Researcher: The target is a bacterial DUF1795 domain-containing protein: MNRFKWLLAALCVGLAGQVGAEPIQVADSRARFEPPPGFGPVPQAVIDLKWPSKRAPRFVVGDEGATTTVAYDIKPHRIPQAQLGEVQEAFTGMMERVVPGIRWVSNDIIELAGQRWLFMEMTSNAVDTDIHNMMLITGLGDQMLIFNFNSTKEAFPQVESALRTSLRSITIAP

The starting nanobody, numbered sequentially like the target, is: DVQLQASGGGSVQAGGSLRLSCVASQNVFRGGASGWYRQVPGSQRERVALIYFRRSGYAGSVEGRFTISRDNAKNSIYLQMNNLKPEDSAVYYCRALKGGKYWGQGTQVTVSS

Backbone model:
């Protein structure tokens, strides 16, 4: 039941002729964000290579080669604001067990879009190159909202400002 | 600008093998998807093979016969083509999808019956 894939994110505005700067609505939720300039649909063949089919995110925008991506989702998993500390501890433990060569840059609970989020920024080792990831997790009603702003470590200096601007553009309508 | 140079094409009999090479003037294959495409006159270019980190994907018509590989130290990707068929005859192009606009010049592969 993947009817709300990245195609729906690309269609949410309905404004023909506008390039890449339109806010993307996360599925049918109250959350929106502005993608980095020049980010758009990633070819499915590339998505299938970057993520094994069982682990592919529902929504991805990025460059065509998936050097830099924003992957995001909203899942039916309630996360009360008061439980973010417990979520932080669980995710930290899991990531330290499964993510090769993880090195933390930030691991904090922050304020964004009028509420608290778990913000986890780290580098890690891949086979051919290192990865820089900024992950955001929060609860939205009975759902979990998650973002991954991801880049190769090599590309990150050139895209960091655009990724952080996109991250800061996240809004949740009242 | 990044230059991509594809080479290794030629004429072979059906059942034969060829190895294509694509060398980039800069590091454009590391950290992003890249691959091989082919075009028969009058048709659109079709994707033949992609490589992304350690993973590769192929068009169904060439799976099991073609193998893509990458050598980051040489800024190169390769396409090993085995058990070639006449329908594999085409101009083959390499592309670095990182940046989106980098196509190699094509190399002709001709497979005779």
């Amino acid at each position: 039941m993947n009817r709300f894939k990245w195609l729906l994110a690309a269609l949410c505005v309905g404004l023909a002729g506008q390039v890449g700067a339109e806010p993307i609505q996360v599925a049918d939720s109250r959350a929106r964000f502005e993608p980095p300039p020049g980010f758009g649909p990633v070819p499915q063949a590339v998505i299938d290579l970057k993520w094994p089919s069982k682990r592919a995110p529902r929504f991805v925008v990025g460059d065509e080669g998936a050097t830099t991506t924003v992957a995001y989702d909203i899942k039916p998993h309630r996360i009360p604001q008061a439980q973010l500390g417990e979520v932080q501890e669980a995710f930290t433990g899991m990531m330290e067990r499964v993510v090769p060569g993880i090195r933390w840059v930030s691991n904090d609970i922050i304020e964004l879009a009028g509420q608290r989020w778990l913000f986890m920024e780290m580098t890690s080792n891949a086979v051919d190159t290192d990865i820089h990831n900024m992950m955001l997790i929060t609860g939205l009603g009975d759902q979990m909202l998650i973002f991954n702003f991801n880049s190769t470590k090599e590309a990150f200096p050139q895209v960091e400002s655009a990724l952080r601007t996109s991250l800061r553009s996240i809004t949740i309508a009242p | 600008d990044v230059q991509l140079q594809a080479s290794g094409g030629g004429s072979v009999q059906a059942g034969g093998s060829l190895r294509l090479s694509c060398v980039a003037s800069q590091n454009v294959f590391r950290g992003g998807a890249s691959g091989w495409y082919r075009q028969v006159p009058g048709s659109q270019r079709e994707r033949v093979a992609l490589i992304y980190f350690r993973r590769s994907g192929y068009a169904g018509s060439v799976e099991g016969r073609f193998t893509i590989s990458r050598d980051n130290a040489k800024n190169s990707i390769y396409l090993q083509m085995n058990n070639l068929k006449p329908e594999d005859s085409a101009v083959y192009y390499c592309r670095a999808l990182k940046g989106g606009k980098y196509w190699g010049q094509g190399t002709q592969v001709t497979v005779s019956s």

Modeller: All structures and binding effects here are model predictions, and experiments might show otherwise.

Researcher: Does the binder bind better with Y52R+G57A+L97Y?

Modeller: No, it is predicted to bind worse. In CDR2, R52 keeps the tyrosine's contacts but brings positive charge near target K50, a possible cost. A57 rests against target L49, while CDR3 position 97 trades target E64 for G65. No substitution can be singled out, and the start remains the working design.

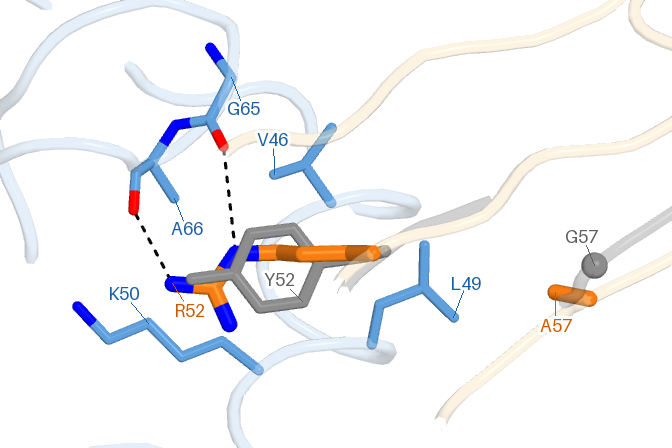
Y52R and G57A near target L49, K50 and A66, with old side chains gray, new ones orange and target residues blue. These views use one predicted model apiece and draw its polar contacts as dashes; the description keeps to bonds found in a majority of the models.

Researcher: Does L97I raise, lower or preserve binding?

Modeller: It lowers predicted binding sharply. Isoleucine keeps leucine's contact with target E64 and adds G65, so the contacts don't explain the drop. Branching nearer the backbone may suit this loop poorly.

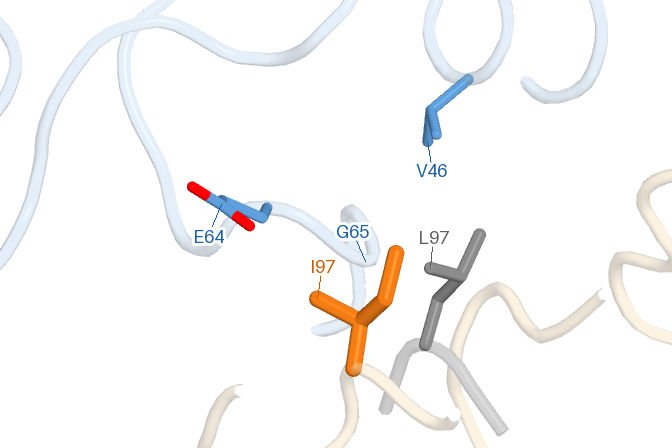
L97I with target V46, E64 and G65.

Researcher: Does the F53R+K98E+G99S variant hold on as well as the working design?

Modeller: Yes, and it is predicted to hold on better. Binder F53 lies against target A126, T129 and I131; arginine keeps only I131. E98, like the lysine, only skims the target, and S99 now grazes target D63. Binder R30 gains contact with target D128, but hydrogen bonds to target A66 and T67 disappear. The contacts offer no clear explanation, and all three substitutions enter the working design together.

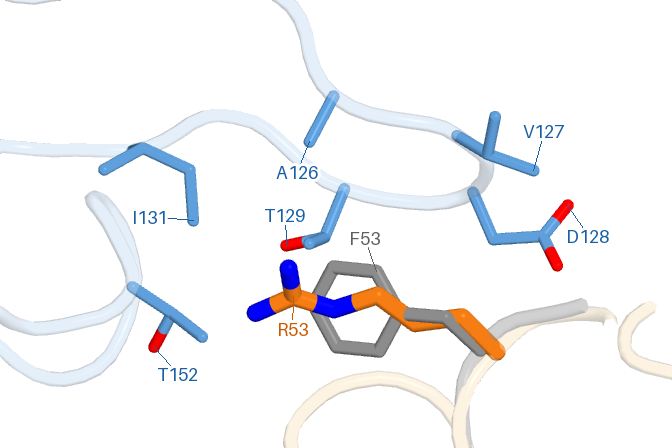
F53R with target A126, T129 and I131.

Researcher: True or false: L50I+R53L+S99Y binds less tightly than the working design.

Modeller: True, far less tightly in the prediction. Binder position 50 withdraws from target A45 and L49, position 53 leaves target I131, and Y99 finds no lasting partner. Looser packing in CDR2 may contribute, as may binder E98 nearing the like-charged target D63.

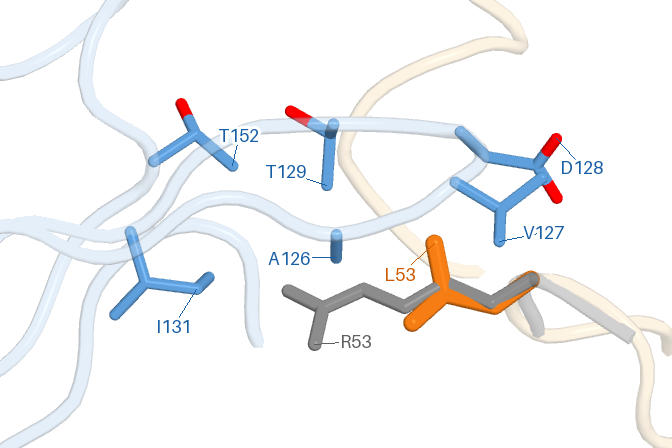
R53L with target D128, T129 and I131.

Researcher: Does I51E strengthen the binder's hold?

Modeller: Yes, it strengthens predicted binding. Both side chains only brush target L49, so the effect is probably indirect, perhaps through the shape of CDR2. Binder Y52 regains its hydrogen bond to the target's A66 backbone, and binder R53 meets target T129, though it also nears the positive K50. Binder L50 loses target L49. I51E joins the working design.

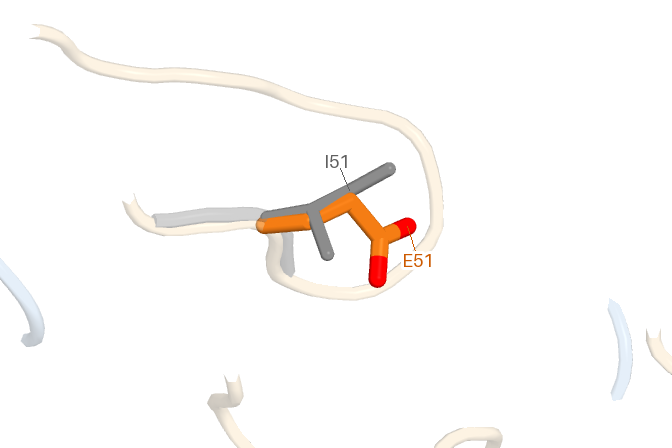
I51E, with no target residue close enough to be drawn.

Researcher: Is R53G affinity-enhancing, affinity-reducing or neutral?

Modeller: Strongly affinity-reducing, as modelled. Glycine gives up the contact with target T129. The salt bridge from binder R54 to target D128 and the backbone hydrogen bond from binder G32 to target T67 also go. Arginine may steady neighbouring contacts enough to outweigh sitting near target K50.

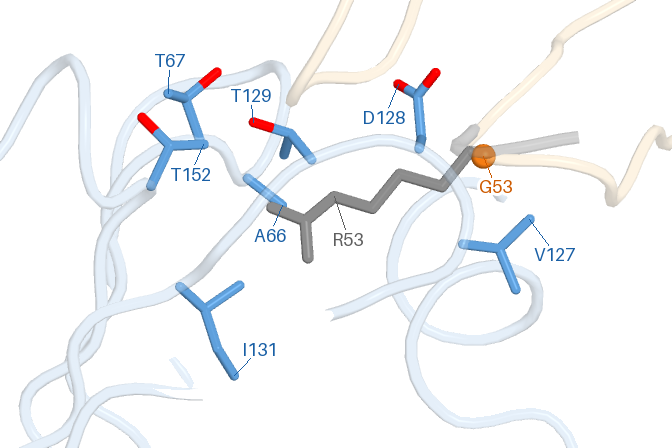
R53G with target T67, D128 and T129.

Researcher: Is binding better with Y52S+R53G+L97M?

Modeller: No, it is predicted to be far worse, and no reliable placement emerges, so new contacts are unknown. Serine lacks the ring that covers target L49, K50 and A66, and methionine replaces the leucine against target E64 and G65. R53G alone is already damaging.

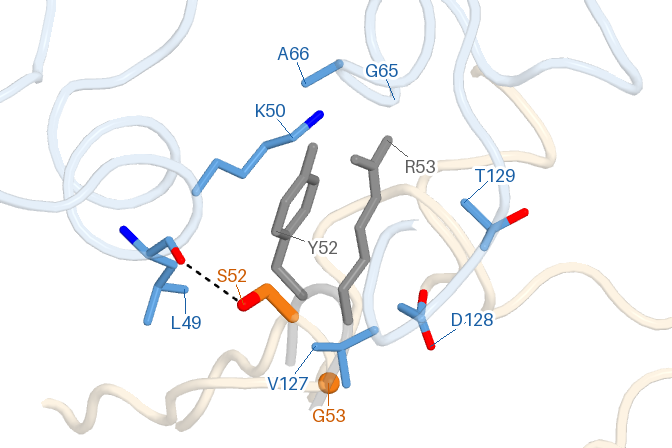
Y52S and R53G with target L49, K50, A66 and T129.

Researcher: What does Y52F+G57K+L97V do to binding?

Modeller: It greatly lowers computed binding. F52 keeps the ring's packing but loses the hydrogen bond to target A66. K57 adds a salt bridge to target D48 and touches A45 and L49, without rescuing the variant. V97 keeps leucine's partners, but it branches near the backbone like isoleucine, which may cost something too.

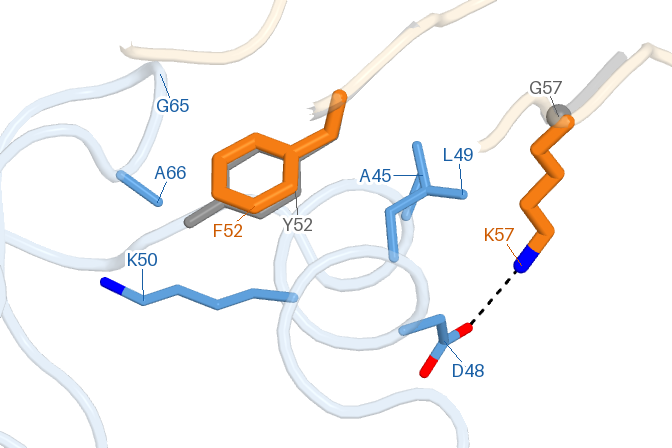
Y52F and G57K with target D48, L49 and A66.

Researcher: Does R30K+R53N+R54K hold on as well as before?

Modeller: No, its predicted hold is much weaker. The salt bridges from binder R30 to target E154 and from binder R54 to target D128 vanish. K30 and N53 hydrogen-bond to the target's D128 backbone instead, and binder Y52 loses target A66. Lysine keeps the charge, so arginine's reach and broad hydrogen-bonding tip may matter, though N53 could also be responsible.

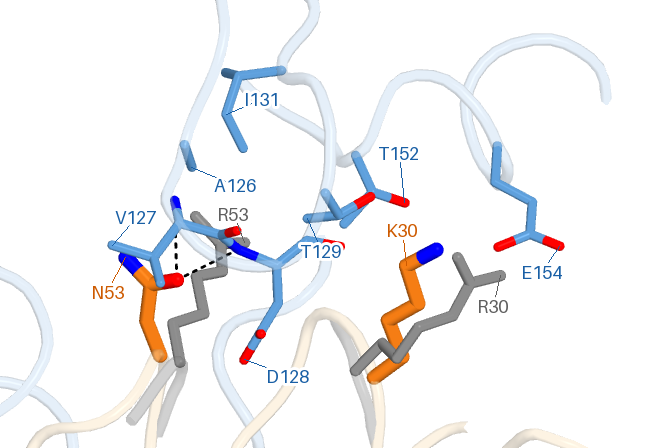
R53N and R30K with target D128, T129 and E154.

Researcher: True or false: R95W binds less tightly than the working design.

Modeller: True, and the predicted loss is large. The CDR3 arginine forms a salt bridge with target E64, whereas tryptophan makes no persistent contact. Binder G32 and E98 also lose their hydrogen bonds to target T67. The charge pair probably anchors the binder to this target loop.

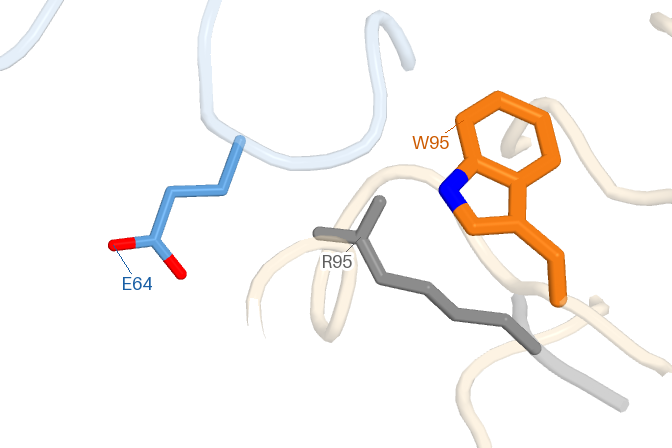
R95W with target E64.

Researcher: Does R30E+Y52W+R95Y strengthen binding?

Modeller: No, predicted binding gets far weaker, and the binder cannot be placed with confidence. The arginines that pair with target E154 and E64 are gone, one replaced by a negative charge. Tryptophan might also crowd target L49 and K50, but these explanations rest on the earlier structure.

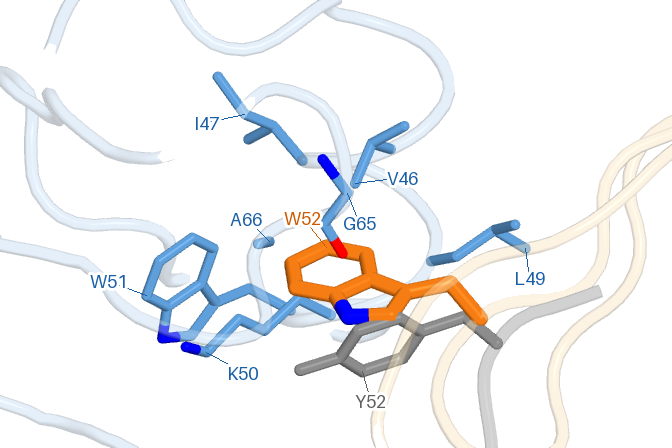
Y52W near target L49, K50 and A66, with the variant overlaid on the earlier design's pose.

Researcher: How would you classify E51I+R53F+E98K?

Modeller: As strongly affinity-reducing in the prediction. It restores the starting sequence except for G99S. I51 stays peripheral, F53 lies against target A126 and T129, and K98 touches target T67 without glutamate's hydrogen bond. Binder R54 loses its bridge to target D128. Evidently G99S alone cannot sustain the gains.

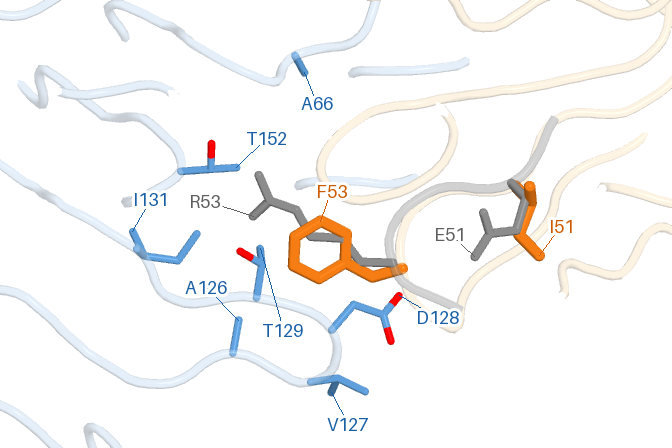
R53F and E51I with target A126, D128 and T129.

Researcher: Does the binder do better with E98L?

Modeller: No, its modelled binding is much worse. Glutamate touches and hydrogen-bonds to target T67, while leucine stays out of regular contact. Binder G32 loses its bond to T67 too, suggesting that a polar partner helps keep this region seated.

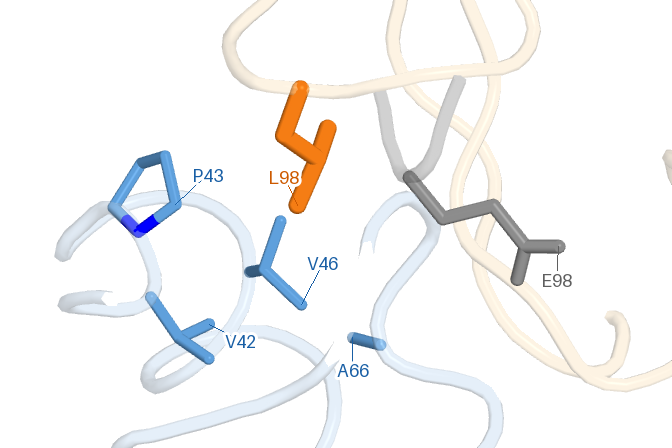
E98L near target V46 and A66, with the old binder overlaid on the new pose.

Researcher: Does R53Y raise, lower or preserve binding?

Modeller: It lowers predicted binding greatly. Tyrosine contacts target D128 and T129, but the binder shifts, losing its links to target E154, T67 and A45. A rigid ring may fit here less readily than arginine's flexible chain.

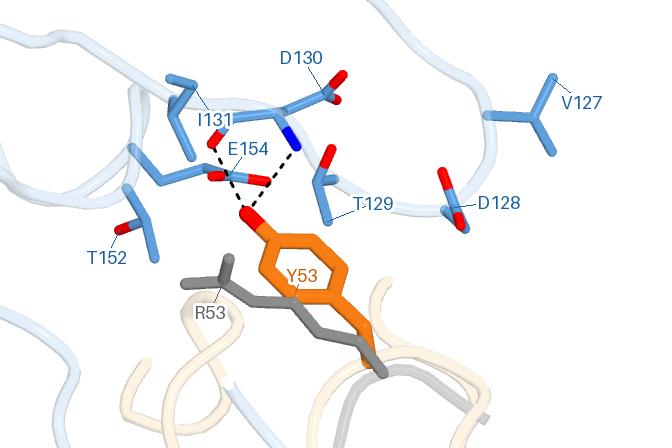
R53Y with target D128, T129 and E154.

Researcher: Does A33G+R54A+E98K keep the working design's hold?

Modeller: No, it is expected to hold far less well. In CDR1, G33 loses alanine's contact with target V46 and its backbone hydrogen bond to target G65. A54 still touches target V127 but cannot pair with D128, and K98 gives up the hydrogen bond to target T67. Any of these could contribute.

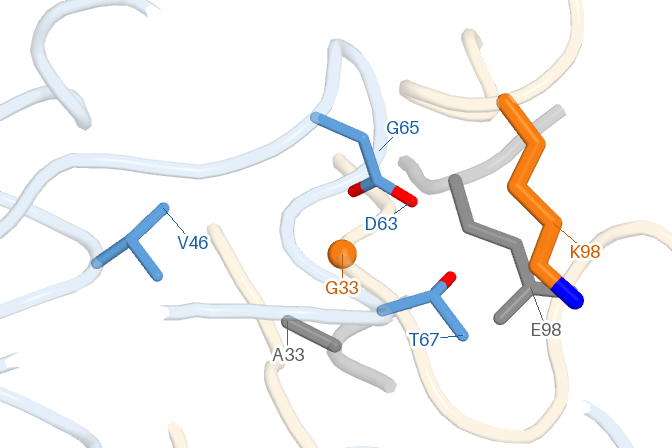
E98K and A33G with target V46, G65 and T67.

Researcher: Which design is best overall?

Modeller: The one carrying I51E+F53R+K98E+G99S, with a confidently modelled interface and far better predicted binding than the start: DVQLQASGGGSVQAGGSLRLSCVASQNVFRGGASGWYRQVPGSQRERVALEYRRRSGYAGSVEGRFTISRDNAKNSIYLQMNNLKPEDSAVYYCRALESGKYWGQGTQVTVSS

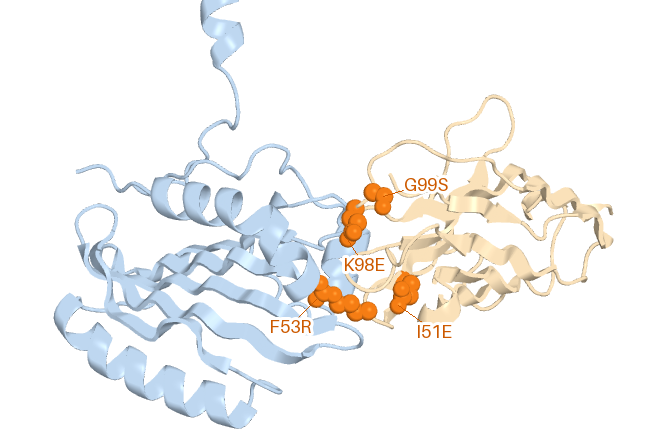
The final complex, with the target pale blue, the binder pale orange and side chains differing from the start as orange spheres.

Researcher: What does this target want from a binder?

Modeller: The predictions favor arginines facing its acidic residues: binder R95 with target E64, R30 with E154, and R54 and framework R70 with D128. They also favor hydrogen bonds to the target's loop, from binder A33 to G65, Y52 to A66, and G32 and E98 to T67, with binder L50 and Y52 against the helix carrying target A45, L49 and K50.

Single substitutions support the binder's R53, R95, L97, E98 and, apparently indirectly, E51; evidence elsewhere comes from combinations or contacts alone. The predictions argue against glycine or tyrosine at binder position 53, isoleucine at 97, and trading the polar contacts at 95 or 98 for hydrophobic side chains.